The binder covers a patch of helix, strand and loop on UPF0102 protein DCE43_16810, from a Planctomycetaceae bacterium. All structures and binding effects here are computed, not measured, and may be mistaken.

Target sequence: MTNRRHTRLGERGEQLAERHLVKLGMTVVERRHRTRRGEIDLVCRDGATLVFVEVKTRQSNRAGAPVASITPSKQRRLSRLALAYLKHHELLDCPARFDVVSVAFTENMPEPRIDHFRDAFPATGTDCFF

The starting binder, a helical miniprotein: SHIQFMRELAAARGTPEARAALAAIREFQRALKEAESKEEARRAAREVLQRLKDNGMKSERILQGLKDLFEELIELI

Backbone model:
């Protein structure tokens, strides 16, 4: 039961994130890219750049600041998934980045809060990929 | 990270070294598509890297970055 509620909220969050990204002029290439190694929530284009998007959805009874952080282990997993994607589609010479979209549903608010963190990881150089 | 390394190359493509490295990535990408085994892909990676060295690539940072990238791509086969 808990997982079903979380899954439905996550699907709403992804739909809202997608609408936000399209409104900014980005194009959705693929939704929920799944492999044996894991899943990428959205794959988009922003001009010539391929953008791998992690959507973070949460619900709370209080409005608060969005949380953009992704653990180092998750960053490594997403980076490997992105590399596999570029390889499979023969896009290894295509510039790419990672974005995070935070979608927060707050009990007393009519609209969810959406925050978009462009180029959310790696934040700097190779030191960010432990 | 491999994604960051490739972005750094793309950002520096005004230099001959970065252009040569990007061309090497494209060459290896074609070899990956045609390879029938990991060993065949490893052979192609060595050949691409050797050609870069033979053609005057002196940046050990770029050569090591390409080597690491190619090894990871092979492991993803």
């Amino acid at each position: 039961m808990t997982n079903r509620r979380h899954t439905r909220l996550g699907e709403r969050g992804e739909q809202l994130a997608e609408r936000h990204l399209v409104k900014l002029g980005m194009t959705v290439v693929e939704r929920r890219h799944r492999t044996r190694r894991g899943e990428i929530d959205l794959v988009c284009r922003d001009g010539a750049t391929l953008v791998f998007v992690e959507v973070k959805t949460r619900q709370s009874n209080r409005a608060g600041a969005p949380v953009a952080s992704i653990t180092p282990s998750k960053q490594r997993r997403l980076s490997r998934l992105a590399l596999a994607y570029l390889k499979h589609h023969e896009l290894l010479d295509c510039p790419a980045r990672f974005d995070v979209v935070s979608v927060a549903f707050t009990e007393n608010m009519p609209e969810p809060r959406i925050d978009h963190f462009r180029d959310a990881f790696p934040a700097t150089g190779t030191d960010c990929f432990f | 990270s491999h994604i960051q390394f490739m972005r750094e190359l793309a950002a520096a493509r005004g230099t001959p070294e970065a252009r040569a490295a990007l061309a090497a990535i494209r060459e290896f990408q074609r070899a990956l598509k045609e390879a029938e085994s990991k060993e065949e892909a490893r052979r192609a990676a060595r050949e691409v890297l050797q050609r870069l060295k033979d053609n005057g690539m002196k940046s050990e940072r770029i050569l090591q970055g390409l080597k690491d990238l190619f090894e990871e791509l092979i492991e993803l086969i």

Every swap is in the binder, and each trial is compared with the working design, the best so far.

## Trial 1

Problem: Binder Leu32 grazes target Lys87, and Lys33, also in helix 2, forms a salt bridge with target Glu90. Is arginine in place of both a predicted gain, loss or neutral change?

Solution: A large loss, with no reliable pose. Arginine keeps the charge at 33, so its shape, or the new charge near Lys87, may be responsible.

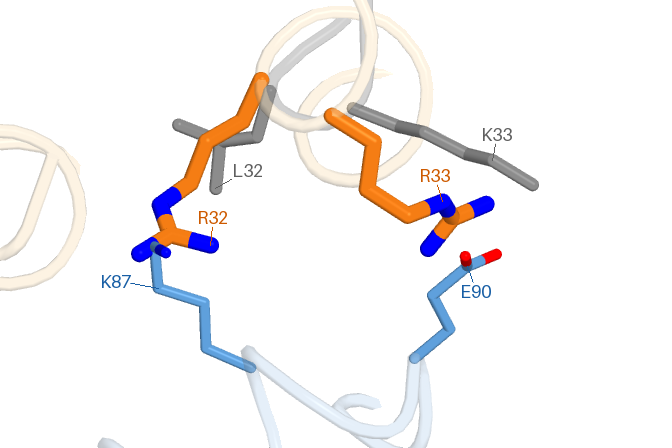
Arginine in place of Leu32 and Lys33 near target Lys87 and Glu90, overlaid on the earlier pose, with old side chains gray, new ones orange and target residues blue. Dashes in these pictures mark polar contacts in a single prediction; the description keeps to bonds found in a majority of the models.

## Trial 2

Problem: Binder Ser1 brushes target Thr126 and Phe129, while Arg26 in helix 2 pairs with target Asp93. With threonine in place of Ser1 and tryptophan in place of Arg26, is predicted binding tightened or loosened?

Solution: Greatly loosened, by the look of it, with no convincing placement. Losing the salt bridge may contribute, though the swaps cannot be separated.

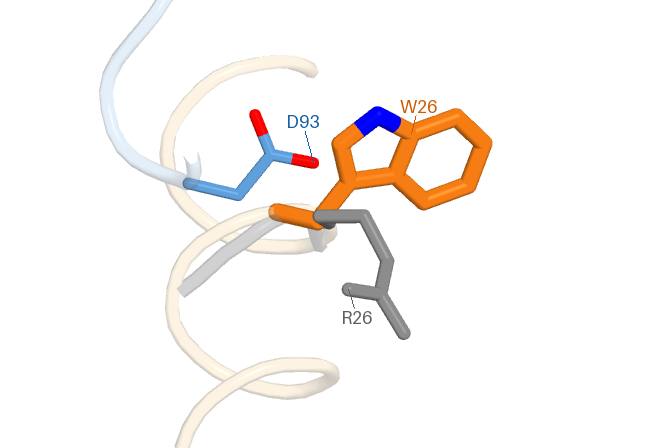
Tryptophan in place of Arg26 near target Asp93, overlaid on the earlier pose.

## Trial 3

Problem: For tighter binding, is glutamine in place of Arg26, the partner of target Asp93, worth synthesizing?

Solution: No, it is predicted to bind worse. Glutamine still touches Asp93 but cannot form a salt bridge, and new contacts with target Ala123, Phe129 and Phe130 apparently fail to compensate.

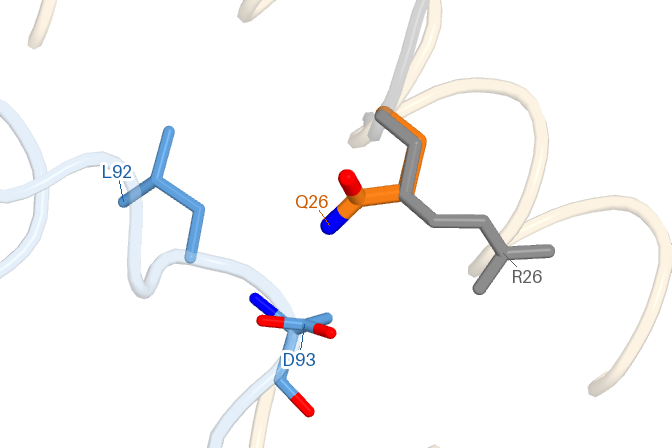
Glutamine in place of Arg26, with target Leu92 and Asp93.

## Trial 4

Problem: Binder Lys33 pairs with target Glu90, and Leu69 in helix 4 rests on target Leu83. Do glutamine in place of Lys33 and phenylalanine in place of Leu69 improve or worsen predicted binding?

Solution: They worsen it sharply, leaving the pose uncertain. The lost charge, crowding by the ring, or both could explain this.

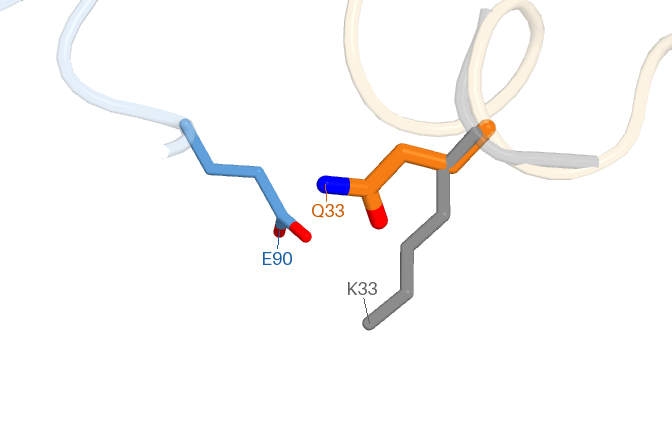
Glutamine in place of Lys33 near target Glu90, overlaid on the earlier pose.

## Trial 5

Problem: Binder Gln29 in helix 2 hydrogen-bonds to the backbone of target Glu90, Leu91 and Leu92. Is phenylalanine in place of Gln29 a predicted gain, loss or neutral change?

Solution: A large loss, and no dependable pose emerges. The ring cannot replace the amide's hydrogen bonds, which probably anchor this loop.

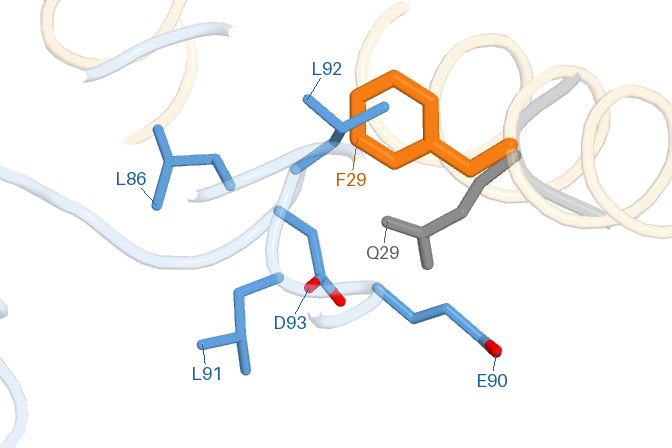
Phenylalanine in place of Gln29 near target Leu86 and Glu90 through Asp93, overlaid on the earlier pose.

## Trial 6

Problem: With leucine in place of Arg26, which pairs with target Asp93, is predicted binding tightened or loosened?

Solution: Loosened, it appears. Like glutamine, leucine keeps contact with Asp93 without the salt bridge, suggesting that the positive charge matters.

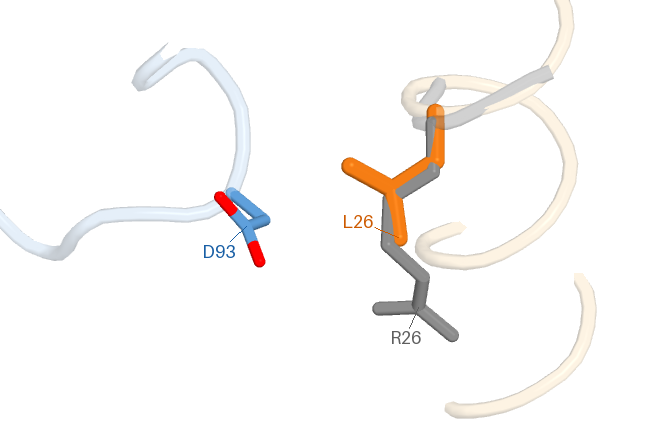
Leucine in place of Arg26, with target Asp93.

## Trial 7

Problem: Binder Leu9 in helix 1 has no consistent contact with the target. Is valine in place of Leu9 worth making for tighter binding?

Solution: Yes, the prediction improves, and Val9 joins the working design. Val9 and binder Ala18 now touch target Phe130, while binder Glu8 lies against target Phe129 and hydrogen-bonds to its backbone. A shorter side chain may leave room for the target's aromatic tail to settle.

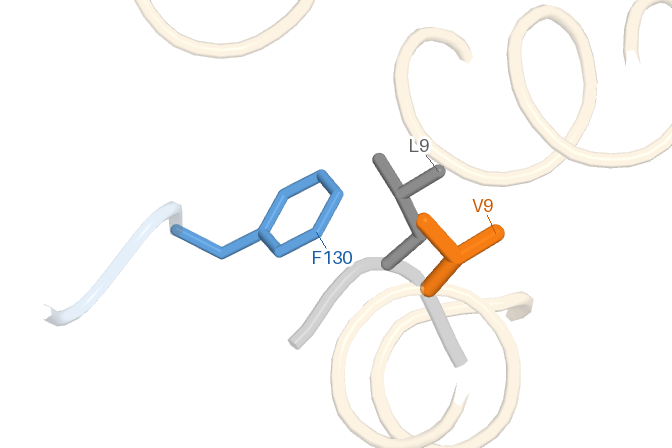
Valine in place of Leu9, with target Phe130.

## Trial 8

Problem: Binder Met6 in helix 1 sits against target Leu83 and Leu92. Does alanine in place of Met6 improve or worsen predicted binding?

Solution: It worsens it greatly. Alanine hardly reaches Leu92, probably leaving a hollow in the hydrophobic interface. Contacts shift elsewhere too: binder Leu76 gains target Lys87 but loses Arg37.

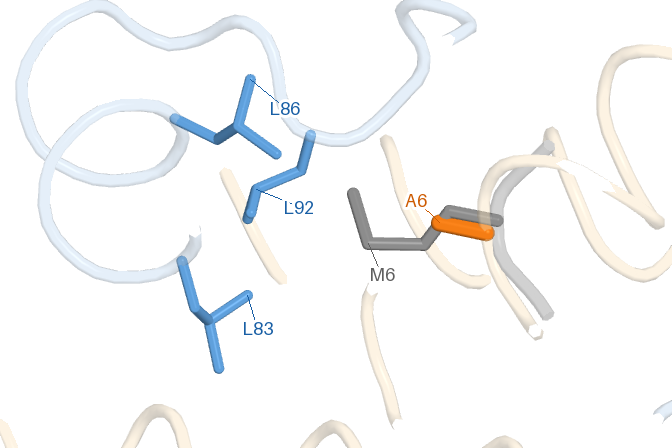
Alanine in place of Met6, with target Leu83, Leu86 and Leu92.

## Trial 9

Problem: Binder Met6 touches target Leu83 and Leu92, and Ala18 in helix 2 touches target Phe130. Are leucine in place of Met6 and glycine in place of Ala18 together a predicted gain, loss or neutral change?

Solution: A gain, and both enter the working design. Leu6 keeps hydrophobic bulk against Leu92 but not Leu83, while Gly18 only skims Phe130. The contacts do not explain the gain, and neither swap can be credited alone.

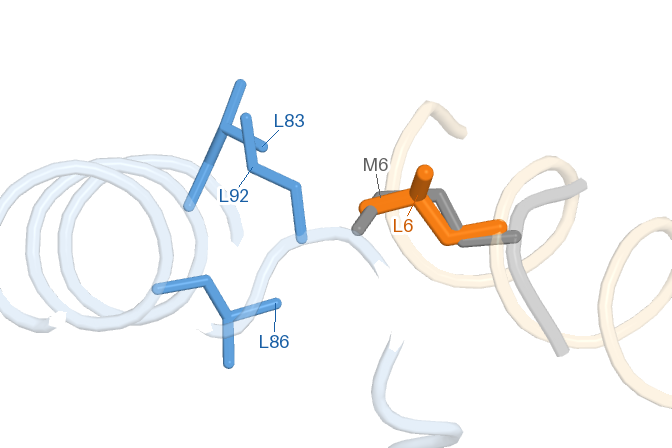
Leucine in place of Met6, with target Leu83, Leu86 and Leu92.

## Trial 10

Problem: Binder Val9 lies against target Phe130. With alanine in place of Val9, is predicted binding tightened or loosened?

Solution: Seemingly neither, so valine stays. Alanine still touches Phe130, now joined by binder Phe5 and Ala21. This fits the idea that position 9 mainly needs to leave room.

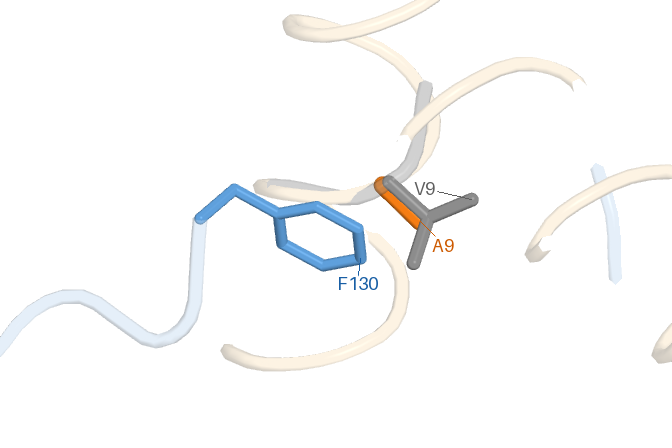
Alanine in place of Val9, with target Phe130.

## Trial 11

Problem: Binder Leu76 in helix 4 touches target Arg37, Arg80, Leu83 and Ala84, with a backbone hydrogen bond to Arg37. Is valine in place of Leu76 worth synthesizing for tighter binding?

Solution: Probably not; predicted binding looks unchanged, and leucine stays. Valine keeps only Ala84, but its backbone and that of binder Leu73 now hydrogen-bond to target Lys87, perhaps offsetting the losses.

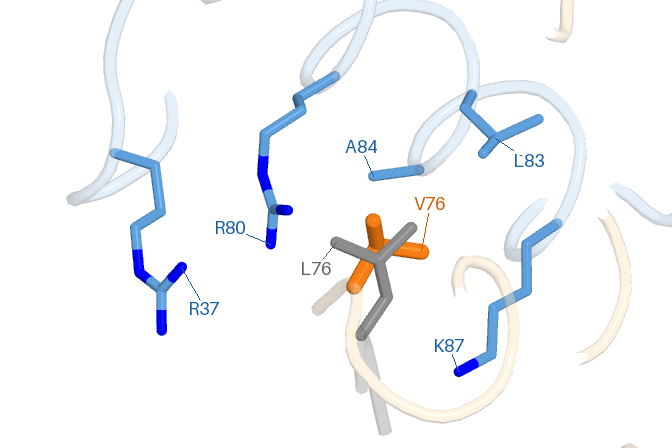
Valine in place of Leu76, with target Arg37, Arg80, Leu83, Ala84 and Lys87.

## Trial 12

Problem: Binder Ile25 in helix 2 rests on target Leu92. Does valine in place of Ile25 improve or worsen predicted binding?

Solution: Neither; it looks neutral and is not kept. Valine still reaches Leu92, so isoleucine's extra carbon seems dispensable.

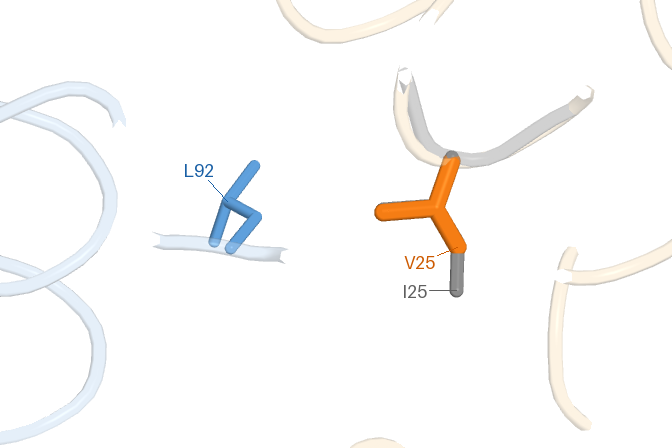
Valine in place of Ile25, with target Leu92.

## Trial 13

Problem: Is leucine in place of Ile25, against the same target Leu92, a predicted gain, loss or neutral change?

Solution: Neutral, and isoleucine remains. Leucine preserves the contact, suggesting that this hydrophobic spot tolerates different branching.

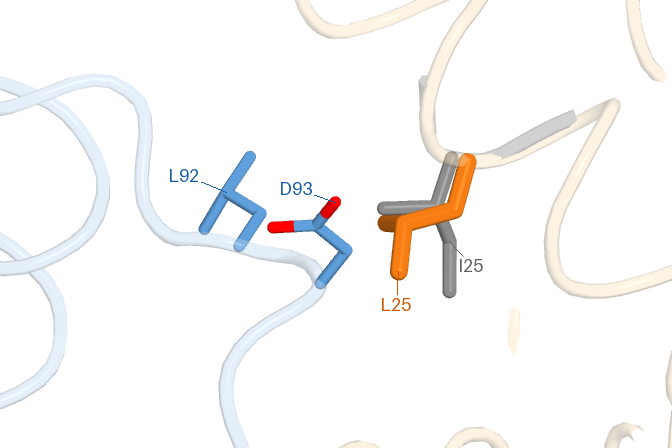
Leucine in place of Ile25, with target Leu92 and Asp93.

## Trial 14

Problem: Binder Arg26 pairs with target Asp93, while Glu72 in helix 4 pairs with target Arg80 and touches Leu83. With glutamine in place of Arg26 and tryptophan in place of Glu72, is predicted binding tightened or loosened?

Solution: Severely loosened, with no trustworthy pose. Neither replacement can form a salt bridge. Gln26 alone cost less in an earlier design, so tryptophan probably adds harm, though it is never tried alone.

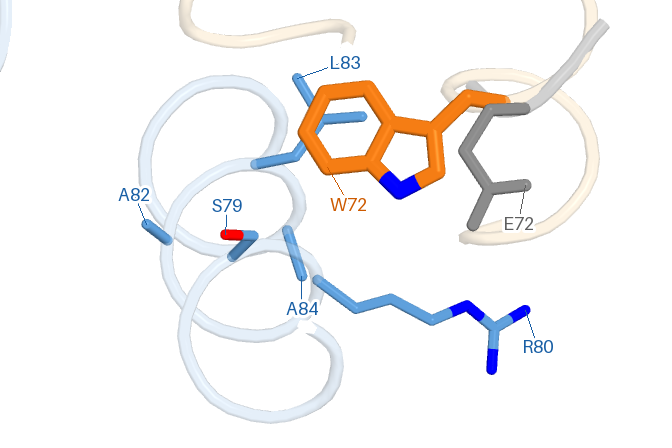
Tryptophan in place of Glu72 near target Ser79, Arg80 and Ala82 through Ala84, overlaid on the earlier pose.

## Trial 15

Problem: For tighter binding, is tyrosine in place of Lys33, the partner of target Glu90, worth making?

Solution: No, it is predicted to bind far worse, with no settled pose. This lone swap implicates position 33 directly, probably because a bulky neutral ring cannot supply lysine's flexible reach and charge.

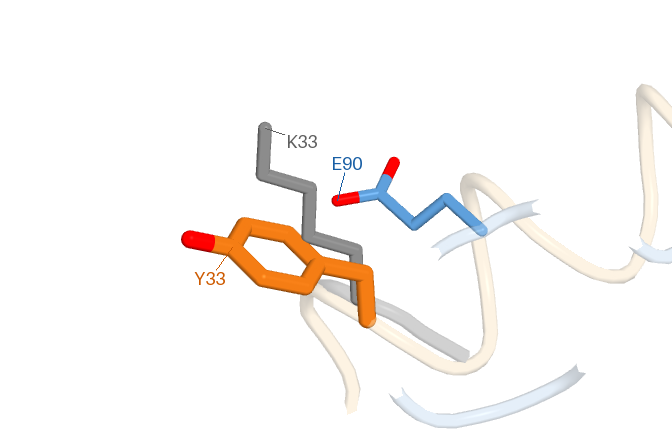
Tyrosine in place of Lys33 near target Glu90, overlaid on the earlier pose.

## Trial 16

Problem: Binder Glu8 touches target Phe129 and Phe130 and hydrogen-bonds to the Phe129 backbone. Leu73 in helix 4 rests on target Leu83, Lys87 and Leu92. Do leucine in place of Glu8 and asparagine in place of Leu73 improve or worsen predicted binding?

Solution: They worsen it, and the binder adopts a different pose. Leu8 has no lasting contact, while Asn73 meets target Thr27 and Val28, hydrogen-bonding to the latter's backbone. Losing either the hold on the tail or the hydrophobic packing could have dislodged the binder.

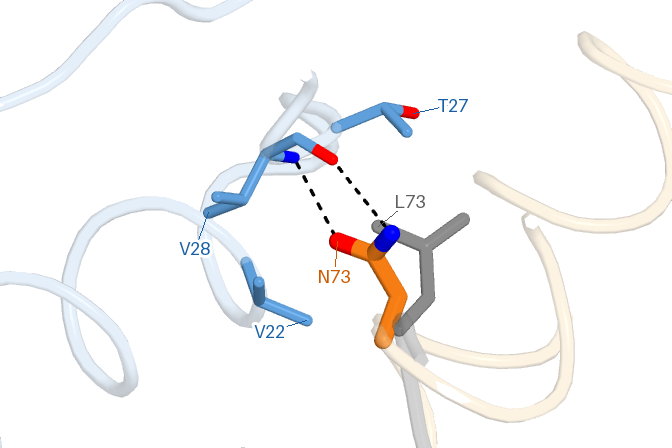
Asparagine in place of Leu73, with target Val22, Thr27 and Val28 and the earlier binder overlaid on the variant's pose.

## What the target wants

The best design carries leucine in place of Met6, valine in place of Leu9 and glycine in place of Ala18. It is predicted to bind far better than the start, with a confidently modelled interface.

Final sequence: SHIQFLREVAAARGTPEGRAALAAIREFQRALKEAESKEEARRAAREVLQRLKDNGMKSERILQGLKDLFEELIELI

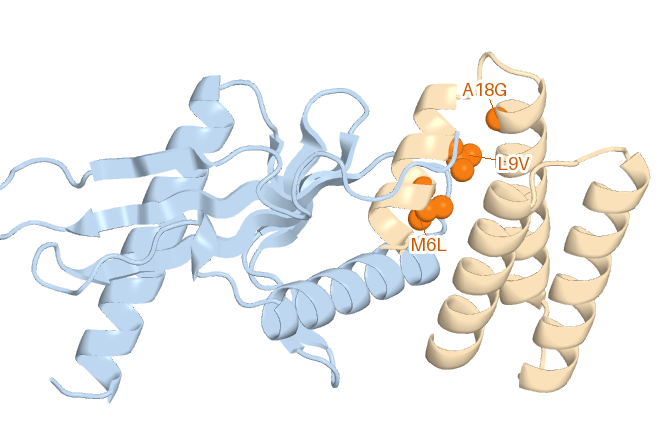
The final complex, with the target pale blue, the binder pale orange and side chains that differ from the start as orange spheres.

The predictions favor hydrophobic cover for target Leu83 and Leu92, supplied by binder Ile3, Leu6, Ile25, Leu69, Leu73 and Leu76. Position 6 appears to need bulk, whereas 25 accepts valine or leucine and 76 accepts valine. Valine or alanine at binder position 9 suits target Phe130, with binder Glu8 holding the Phe129 backbone.

Around this patch, they favor binder Gln29 against the target's loop backbone, Arg26 opposite target Asp93 and Lys33 opposite target Glu90. Binder Glu72 and Arg7 also pair with target Arg80 and Asp119 respectively, though neither is tested alone. The swaps to avoid are a neutral residue at 26, an aromatic ring at 29 or 33, and alanine at 6.